# Editing a minibinder against a DUF2147 domain-containing protein

Target, a DUF2147 domain-containing protein: MKKRTKSVLLSALAATFFTTQSVLASMTPVGLWKTIDEDTNEAKSYVRIVENNGVLSGTIETLLNKDKQNAVCSQCSGDKKDQPILGMTIIDNVIDSGDGSWEDGQILDPNNGKSYTVRLTTQDAGEKLEVRGYIGFFYRNQYWLRVE

Starting minibinder, 93 residues: DEEDEDEDYGGLFGEDGIPDEEMKKLMELMQRLFEKAEQGIEDEAIMQEIIEYLLKRPRAYKFIKHMIVENPARKKAHEKLKAEAEEAYEALQ

Computed backbone of the complex, before any changes:
């Protein structure tokens, strides 16, 4: 006699709560983020991430170093060359990958003018943003803190 | 720009101060190492070539030390490279 079924009800309920909580909490990368220099642990800027038609973009809204307010991206290419860093869009084309992360876009570092494929993942009930930048088959993480 | 920035580990992802041609060469070498690793081959010649490359390029060495790979075979080769490069750097420093 086979005794299966019915003992899985508790497991199904737990899985259901996990998946619905991610979506309903509005714990997306949208918002205002304090960026942190990974090497010094000092706040560098505020970046505002917005959604337009399912696509995320991010713009430097505030530079915290008062001596850098007029800094330009001298190493950037194209339309961003020599443009002000304050107000610059540095995150582009990031979309929901359906697994709790947002991927396939780019992040620009205005200090060296280089762009990296980026993955964004919210953590800590939406209070922290894991910003993963890829360089070929390598990656490195940064962690930004939600302000709004 | 002043060229004495050993304390600066680069911009957002640690590649600041590495010339584009040096980064390109580093990635070509790492690609060769990783392709062999995925085949289960430990290629000591490639490993030594990378170590010699890194010994002359402190910023590239710092970059390699801080980066992460997800592929298990590549991760194993990457960790071995970091360990051997560290030994080589200590022998020179």
């Amino acid at each position: 006699m086979k005794k299966r079924t019915k003992s899985v009800l508790l497991s199904a309920l737990a899985a259901t709560f996990f998946t619905t909580q991610s979506v309903l909490a509005s714990m997306t990368p949208v918002g205002l983020w304090k960026t942190i220099d990974e090497d010094t642990n000092e706040a560098k800027s505020y970046v505002r991430i917005v959604e337009n038609n399912g696509v995320l973009s991010g713009t430097i809204e505030t530079l915290l170093n008062k001596d850098k307010q007029n800094a330009v991206c001298s190493q950037c290419s194209g339309d961003k060359k020599d443009q002000p860093i304050l107000g610059m869009t540095i995150i582009d084309n990031v979309i929901d990958s359906g697994d709790g992360s947002w991927e396939d876009g780019q992040i620009l570092d205005p200090n060296n003018g280089k762009s990296y494929t980026v993955r964004l993942t919210t953590q800590d009930a939406g209070e922290k943003l894991e910003v993963r930048g890829y360089i070929g088959f390598f990656y490195r993480n940064q962690y930004w803190l939600r302000v709004e | 720009d002043e060229e004495d920035e050993d304390e600066d580990y680069g911009g957002l992802f640690g590649e600041d101060g590495i010339p584009d041609e040096e980064m390109k060469k580093l990635m070509e070498l790492m690609q060769r190492l990783f392709e062999k690793a995925e085949q289960g081959i430990e290629d000591e010649a490639i490993m030594q070539e990378i170590i010699e490359y890194l010994l002359k390029r402190p910023r590239a060495y710092k970059f390699i030390k801080h980066m992460i790979v997800e592929n298990p075979a590549r991760k194993k080769a990457h960790e071995k490279l970091k360990a051997e490069a560290e030994e080589a750097y200590e022998a020179l420093q």

The site had two main parts. Binder loop residues Leu12 and Phe13 lay against target strands bearing Ile107, Tyr116 and Gln142, while the binder's helices gathered around the target's Phe137 and Phe138.

All structures and outcomes here were computed rather than measured. Each candidate was compared with the template, the best design up to that point.

## D16N/R57N/R74Q/H78F

D16N/R57N/R74Q/H78F pushed predicted binding upward, and this candidate became the template. Asn16 kept a hydrogen bond to target Asn112 while removing a negative charge near target Asp109. Phe78, in the fourth helix, replaced histidine against target Phe138, plausibly a better nonpolar match. Positions 57 and 74 had little or no target contact, and no single edit could be credited.

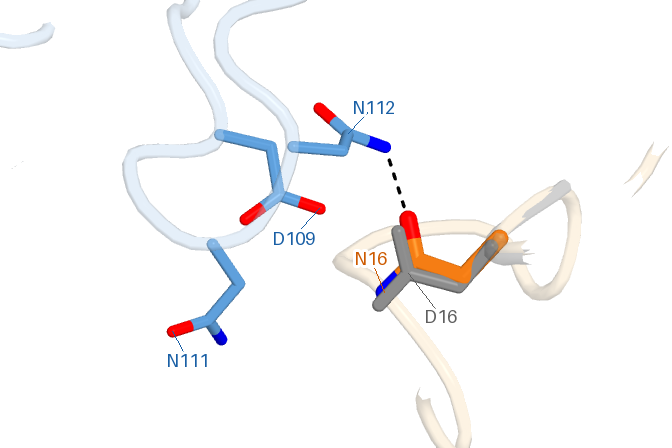
D16N beside target Asp109, Asn111 and Asn112, with the old side chain gray, the new one orange and target residues blue. In every panel, a dashed line is a polar contact in that particular model; a bond that most other predictions lack is treated as absent in the text.

## F78K

Predicted binding after F78K was far weaker, so Phe78 stayed. Lysine still reached target Phe138, but probably paid a price for bringing charge to a hydrophobic patch. Binder Met30 also lost contact with target Phe137.

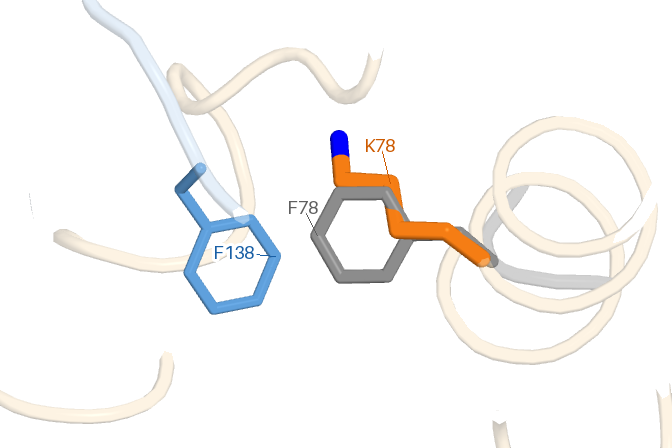
F78K beside target Phe138.

## F13K/M27L/Q31L/M67F

The F13K/M27L/Q31L/M67F variant was predicted to bind far worse and was dropped. Phe13 had rested on the target's strands, and the other three residues on target Phe137 or Phe138. The candidate could not be placed reliably, leaving no new contacts to interpret.

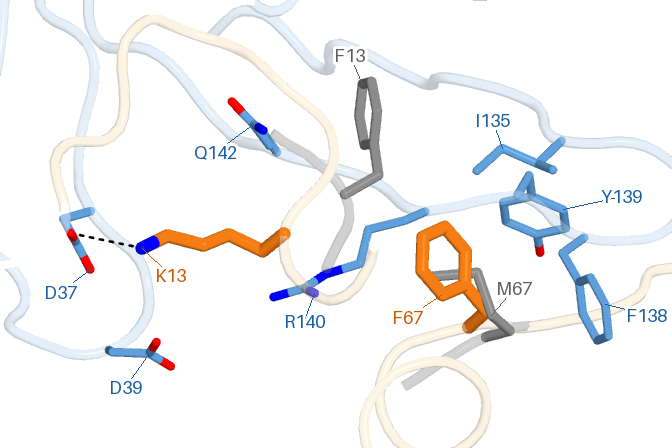
F13K and M67F with target Phe138, Arg140 and Gln142.

## N16D

Evaluated alone, the reversal N16D helped predicted binding and was carried forward. Either loop residue hydrogen-bonded to target Asn112, and aspartate restored the like charge near target Asp109, so the contacts did not explain the gain.

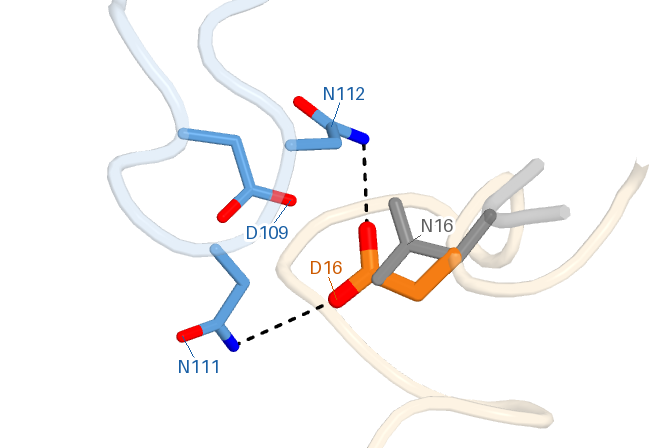
N16D beside target Asp109, Asn111 and Asn112.

## G10D/D16N/I68G

When G10D/D16N/I68G was applied, modelled binding went up, giving a new template. Gly68 gave up packing against target Tyr139 but kept the backbone hydrogen bond, which needs no side chain. Asp10 introduced a like charge near target Asp39, while Asn16 removed one near Asp109. Binder Tyr9 gained contacts with target Asp109 and Asn111, a possible source of the improvement.

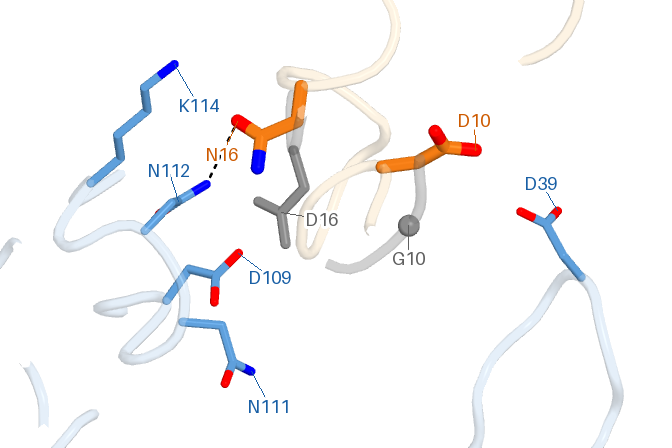
D16N and G10D with target Asp39, Asp109 and Asn112.

## E15H/Q31S/F34Y

E15H/Q31S/F34Y left predicted binding basically where it was, and the template stood. His15 kept a hydrogen bond to target Tyr116, lost one to Asn112 and gained packing against Lys114 and Ile135. In the binder's first helix, Ser31 and Tyr34 met target Phe137 as their predecessors had.

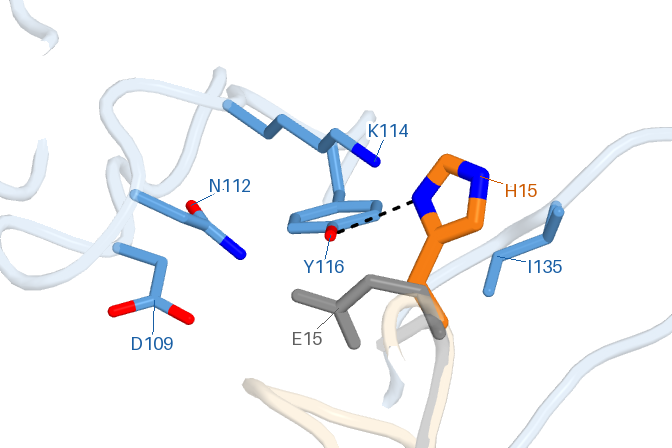
E15H among target Lys114, Tyr116 and Ile135.

## E15R/N16D

Computed binding after E15R/N16D was stronger, and both edits entered the template. Arg15 lost glutamate's hydrogen bonds but lay against target Tyr116 and Ile135, and removed a negative charge near Asp109. Asp16 formed a salt bridge with target Lys114, perhaps offsetting the arginine's closeness to that same lysine.

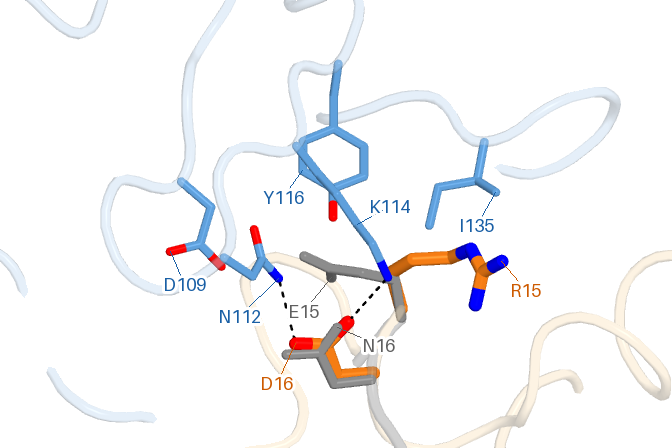
E15R and N16D with target Asp109, Lys114, Tyr116 and Ile135.

## L12F/Q31E/H66N

The L12F/Q31E/H66N variant bound worse in the prediction and was set aside. Phe12 kept contact with target Ile107 but left Tyr116 for Val131, Gly133 and Gln142 as the binder shifted, suggesting that the ring fitted differently from leucine. Asn66, in the third helix, largely lost histidine's contact with target Arg140, while Glu31 stayed against Phe137.

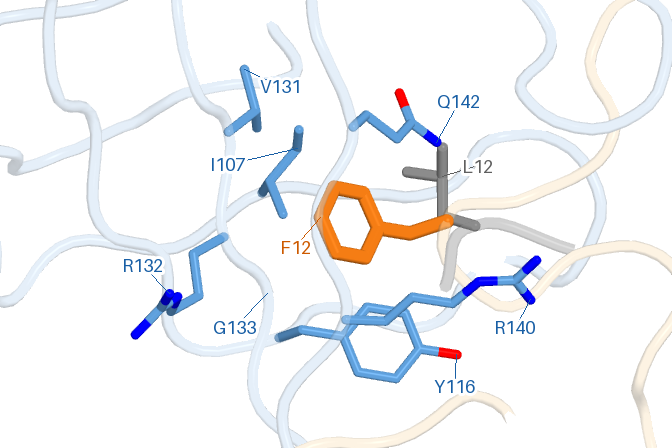
L12F among target Ile107, Tyr116, Val131 and Gly133.

## F13H/D20A/M27Q

On evaluation, F13H/D20A/M27Q hurt predicted binding and was not kept. His13 hydrogen-bonded to target Gln142 but lost Ile107 and Tyr116. Gln27 traded some of methionine's packing for hydrogen bonds to the target backbone, and Ala20 lost a marginal contact with target Lys114. The new polar bonds apparently did not repay the lost hydrophobic contact.

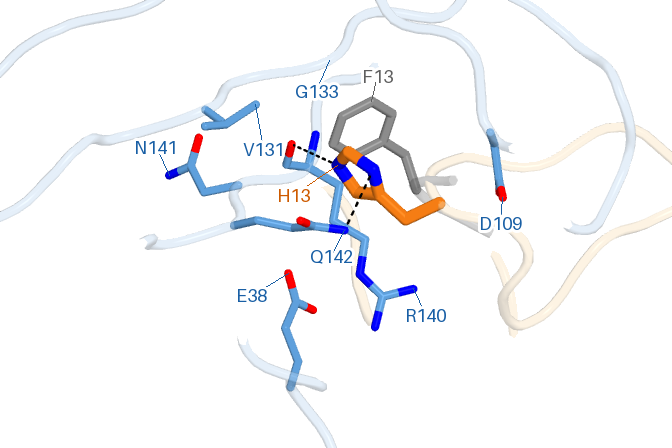
F13H near target Arg140 and Gln142, with the old binder overlaid on the new pose.

## R15F

With R15F applied, expected binding went down, so Arg15 remained. The ring kept target Tyr116 and Ile135 and added Gly133, Tyr134 and Arg140. However, binder Tyr9 lost target Asp109, and binder Phe63 lost target Ile135. Those losses may have outweighed the local gain.

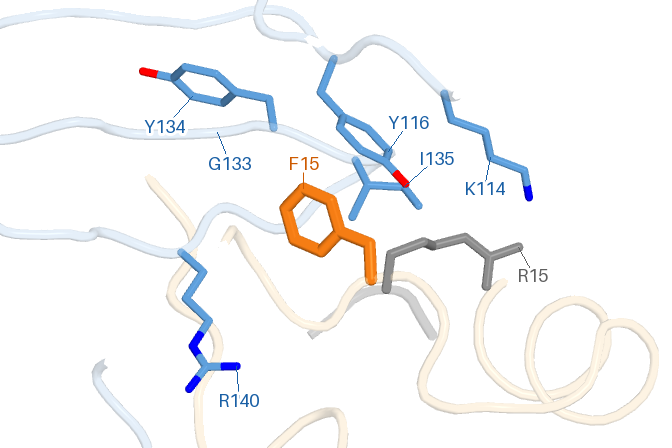
R15F among target Tyr116, Tyr134, Ile135 and Arg140.

## L12Q/Q31R/M47R

L12Q/Q31R/M47R pushed predicted binding sharply downward and was discarded. The binder moved, and polar Gln12 lost leucine's packing against target Ile107 and Tyr116, along with its backbone bond to Asp109. Arg31 still met target Phe137 and position 47 remained off the interface, making position 12 the likeliest cause.

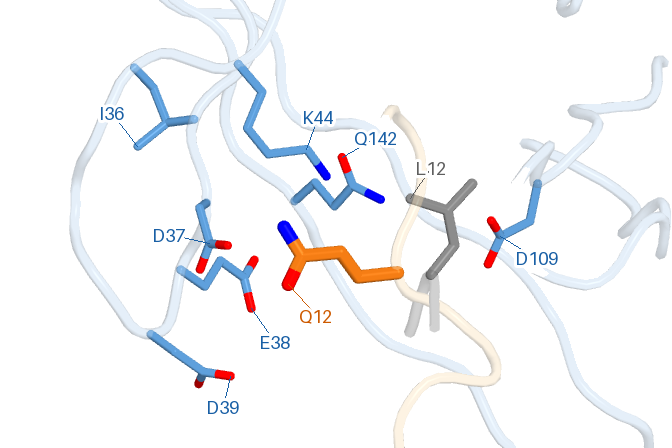
L12Q near target Lys44, Asp109 and Gln142.

## L12E

Modelled binding after L12E alone was far weaker, and Leu12 was retained. Glutamate gained a salt bridge to target Lys44 and hydrogen bonds to Gln142, but left Ile107 and Tyr116 and brought its charge near Asp109. Nonpolar packing seemed to matter more here than added polar bonds.

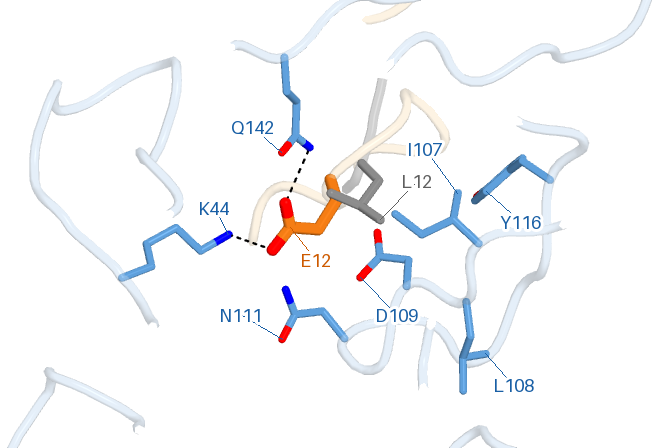
L12E with target Lys44, Ile107, Asp109 and Gln142.

## E5L/F13Y/G14T/M67Q

The E5L/F13Y/G14T/M67Q variant was computed to bind worse, leaving the template unchanged. Tyr13 kept most of the ring's contacts and hydrogen-bonded to the backbone of target Val131, but the binder shifted and its Arg15 lost target Tyr116 and Ile135. Leu5 lost a hydrogen bond to target Asn65, Gln67 lost target Arg140, and Thr14 made only glancing contacts. Any of these loop edits could have contributed.

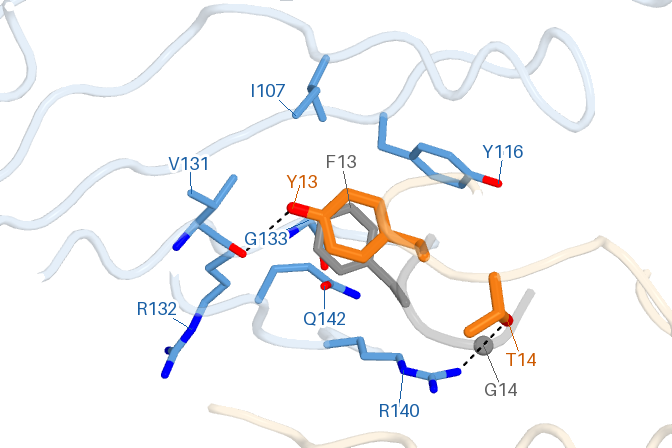
F13Y and G14T with target Tyr116, Val131 and Arg140.

## F13S/D16P/F34D

F13S/D16P/F34D hurt predicted binding badly and was rejected. In a shifted pose, small Ser13 offered a hydrogen bond to target Asp109 in place of broad aromatic packing. Pro16 lost aspartate's links to target Asn112 and Lys114, while Asp34 put a charge against target Phe137.

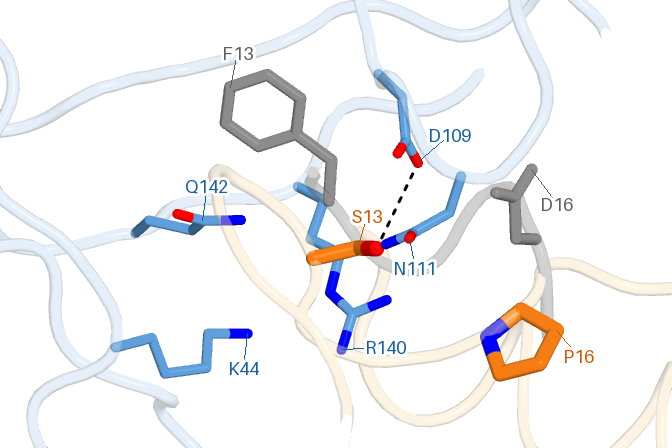
F13S and D16P near target Asp109, Asn111 and Arg140, with the old binder overlaid on the new pose.

## L12R

When L12R was applied, computed binding fell steeply, so leucine again stayed. The binder shifted, and Arg12 only grazed the target, losing Ile107, Tyr116 and the backbone bond to Asp109. Neither charge appeared to suit this position.

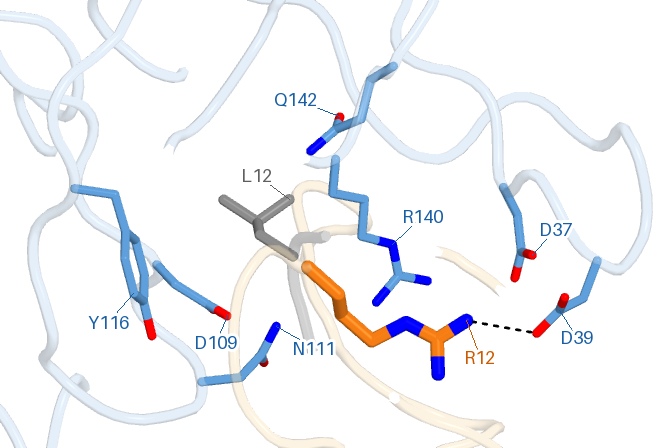
L12R near target Asp37, Asp39, Asp109 and Arg140.

## M23Q/L26I

M23Q/L26I moved predicted binding downward and was not adopted. In the first helix, position 23 only brushed target Ile135 before and after, whereas Ile26 lost leucine's contact with target Phe138. Isoleucine branches closer to the backbone, which may have altered its reach. Binder Tyr9 also lost target Asp109.

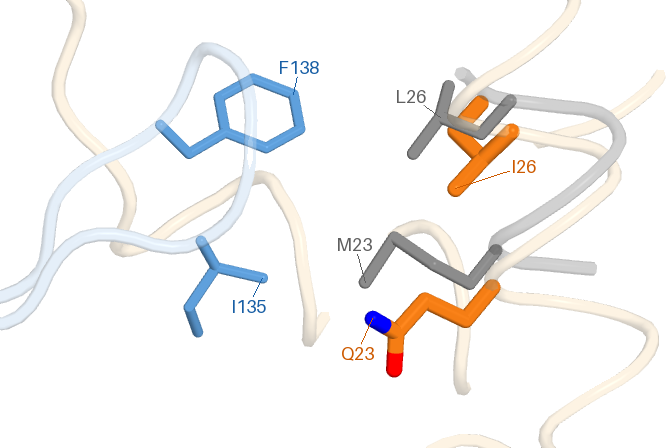
M23Q and L26I beside target Ile135 and Phe138.

## D6R/G14A/R15V

Predicted binding after D6R/G14A/R15V was weaker, and the template was kept. Arg6 gave up a salt bridge with target Lys68, and the shorter Val15 no longer reached target Tyr116 or Ile135. Ala14, like glycine, merely skimmed target Arg140. The whole binder also shifted, further blurring each edit's share.

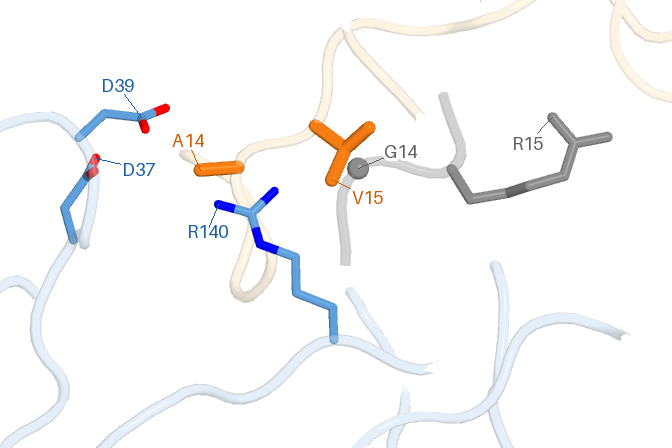
R15V and G14A near target Asp37, Asp39 and Arg140, with the old binder overlaid on the new pose.

## G10D/E15R/R57N/I68G/R74Q/H78F

The best design was the template established by E15R/N16D. It carried G10D/E15R/R57N/I68G/R74Q/H78F, with position 16 back at its original aspartate. Its interface was modelled with confidence, and it was predicted to bind far better than the starting design.

Final sequence: DEEDEDEDYDGLFGRDGIPDEEMKKLMELMQRLFEKAEQGIEDEAIMQEIIEYLLKNPRAYKFIKHMGVENPAQKKAFEKLKAEAEEAYEALQ

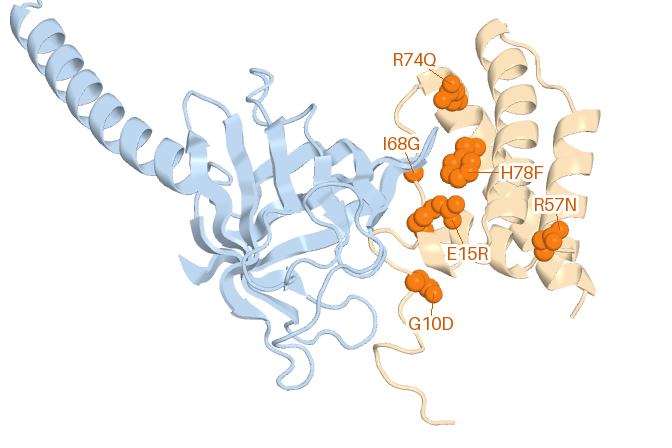
The final complex, with the target pale blue, the binder pale orange and side chains that differ from the start as orange spheres.

## What this target wants from a binder

The predictions favored hydrophobic binder residues Leu12 and Phe13 against target Ile107 and Tyr116. The evidence was cleanest for Leu12, since Phe13 was only changed alongside other edits. Nearby, they favored Arg15 lying on target Tyr116 and Ile135, paired with Asp16 beside target Asn112 and Lys114. Binder Tyr9's hold on target Asp109 vanished in many candidates with weaker predicted binding.

Around target Phe137 and Phe138, the favored surface was largely nonpolar: binder Leu26, Met27, Met30, Phe34, Phe63, Met67, Val69 and Phe78. Beside it, binder Gly68 supplied a backbone bond to target Tyr139, and acidic Glu70 paired with target Arg119 and Arg132.

The predictions argued against charge at binder position 12, lysine at 78 and phenylalanine at 15, and less directly against small or polar replacements at 13. Extra hydrogen bonds or salt bridges were generally a poor trade for the packing at positions 12 and 13.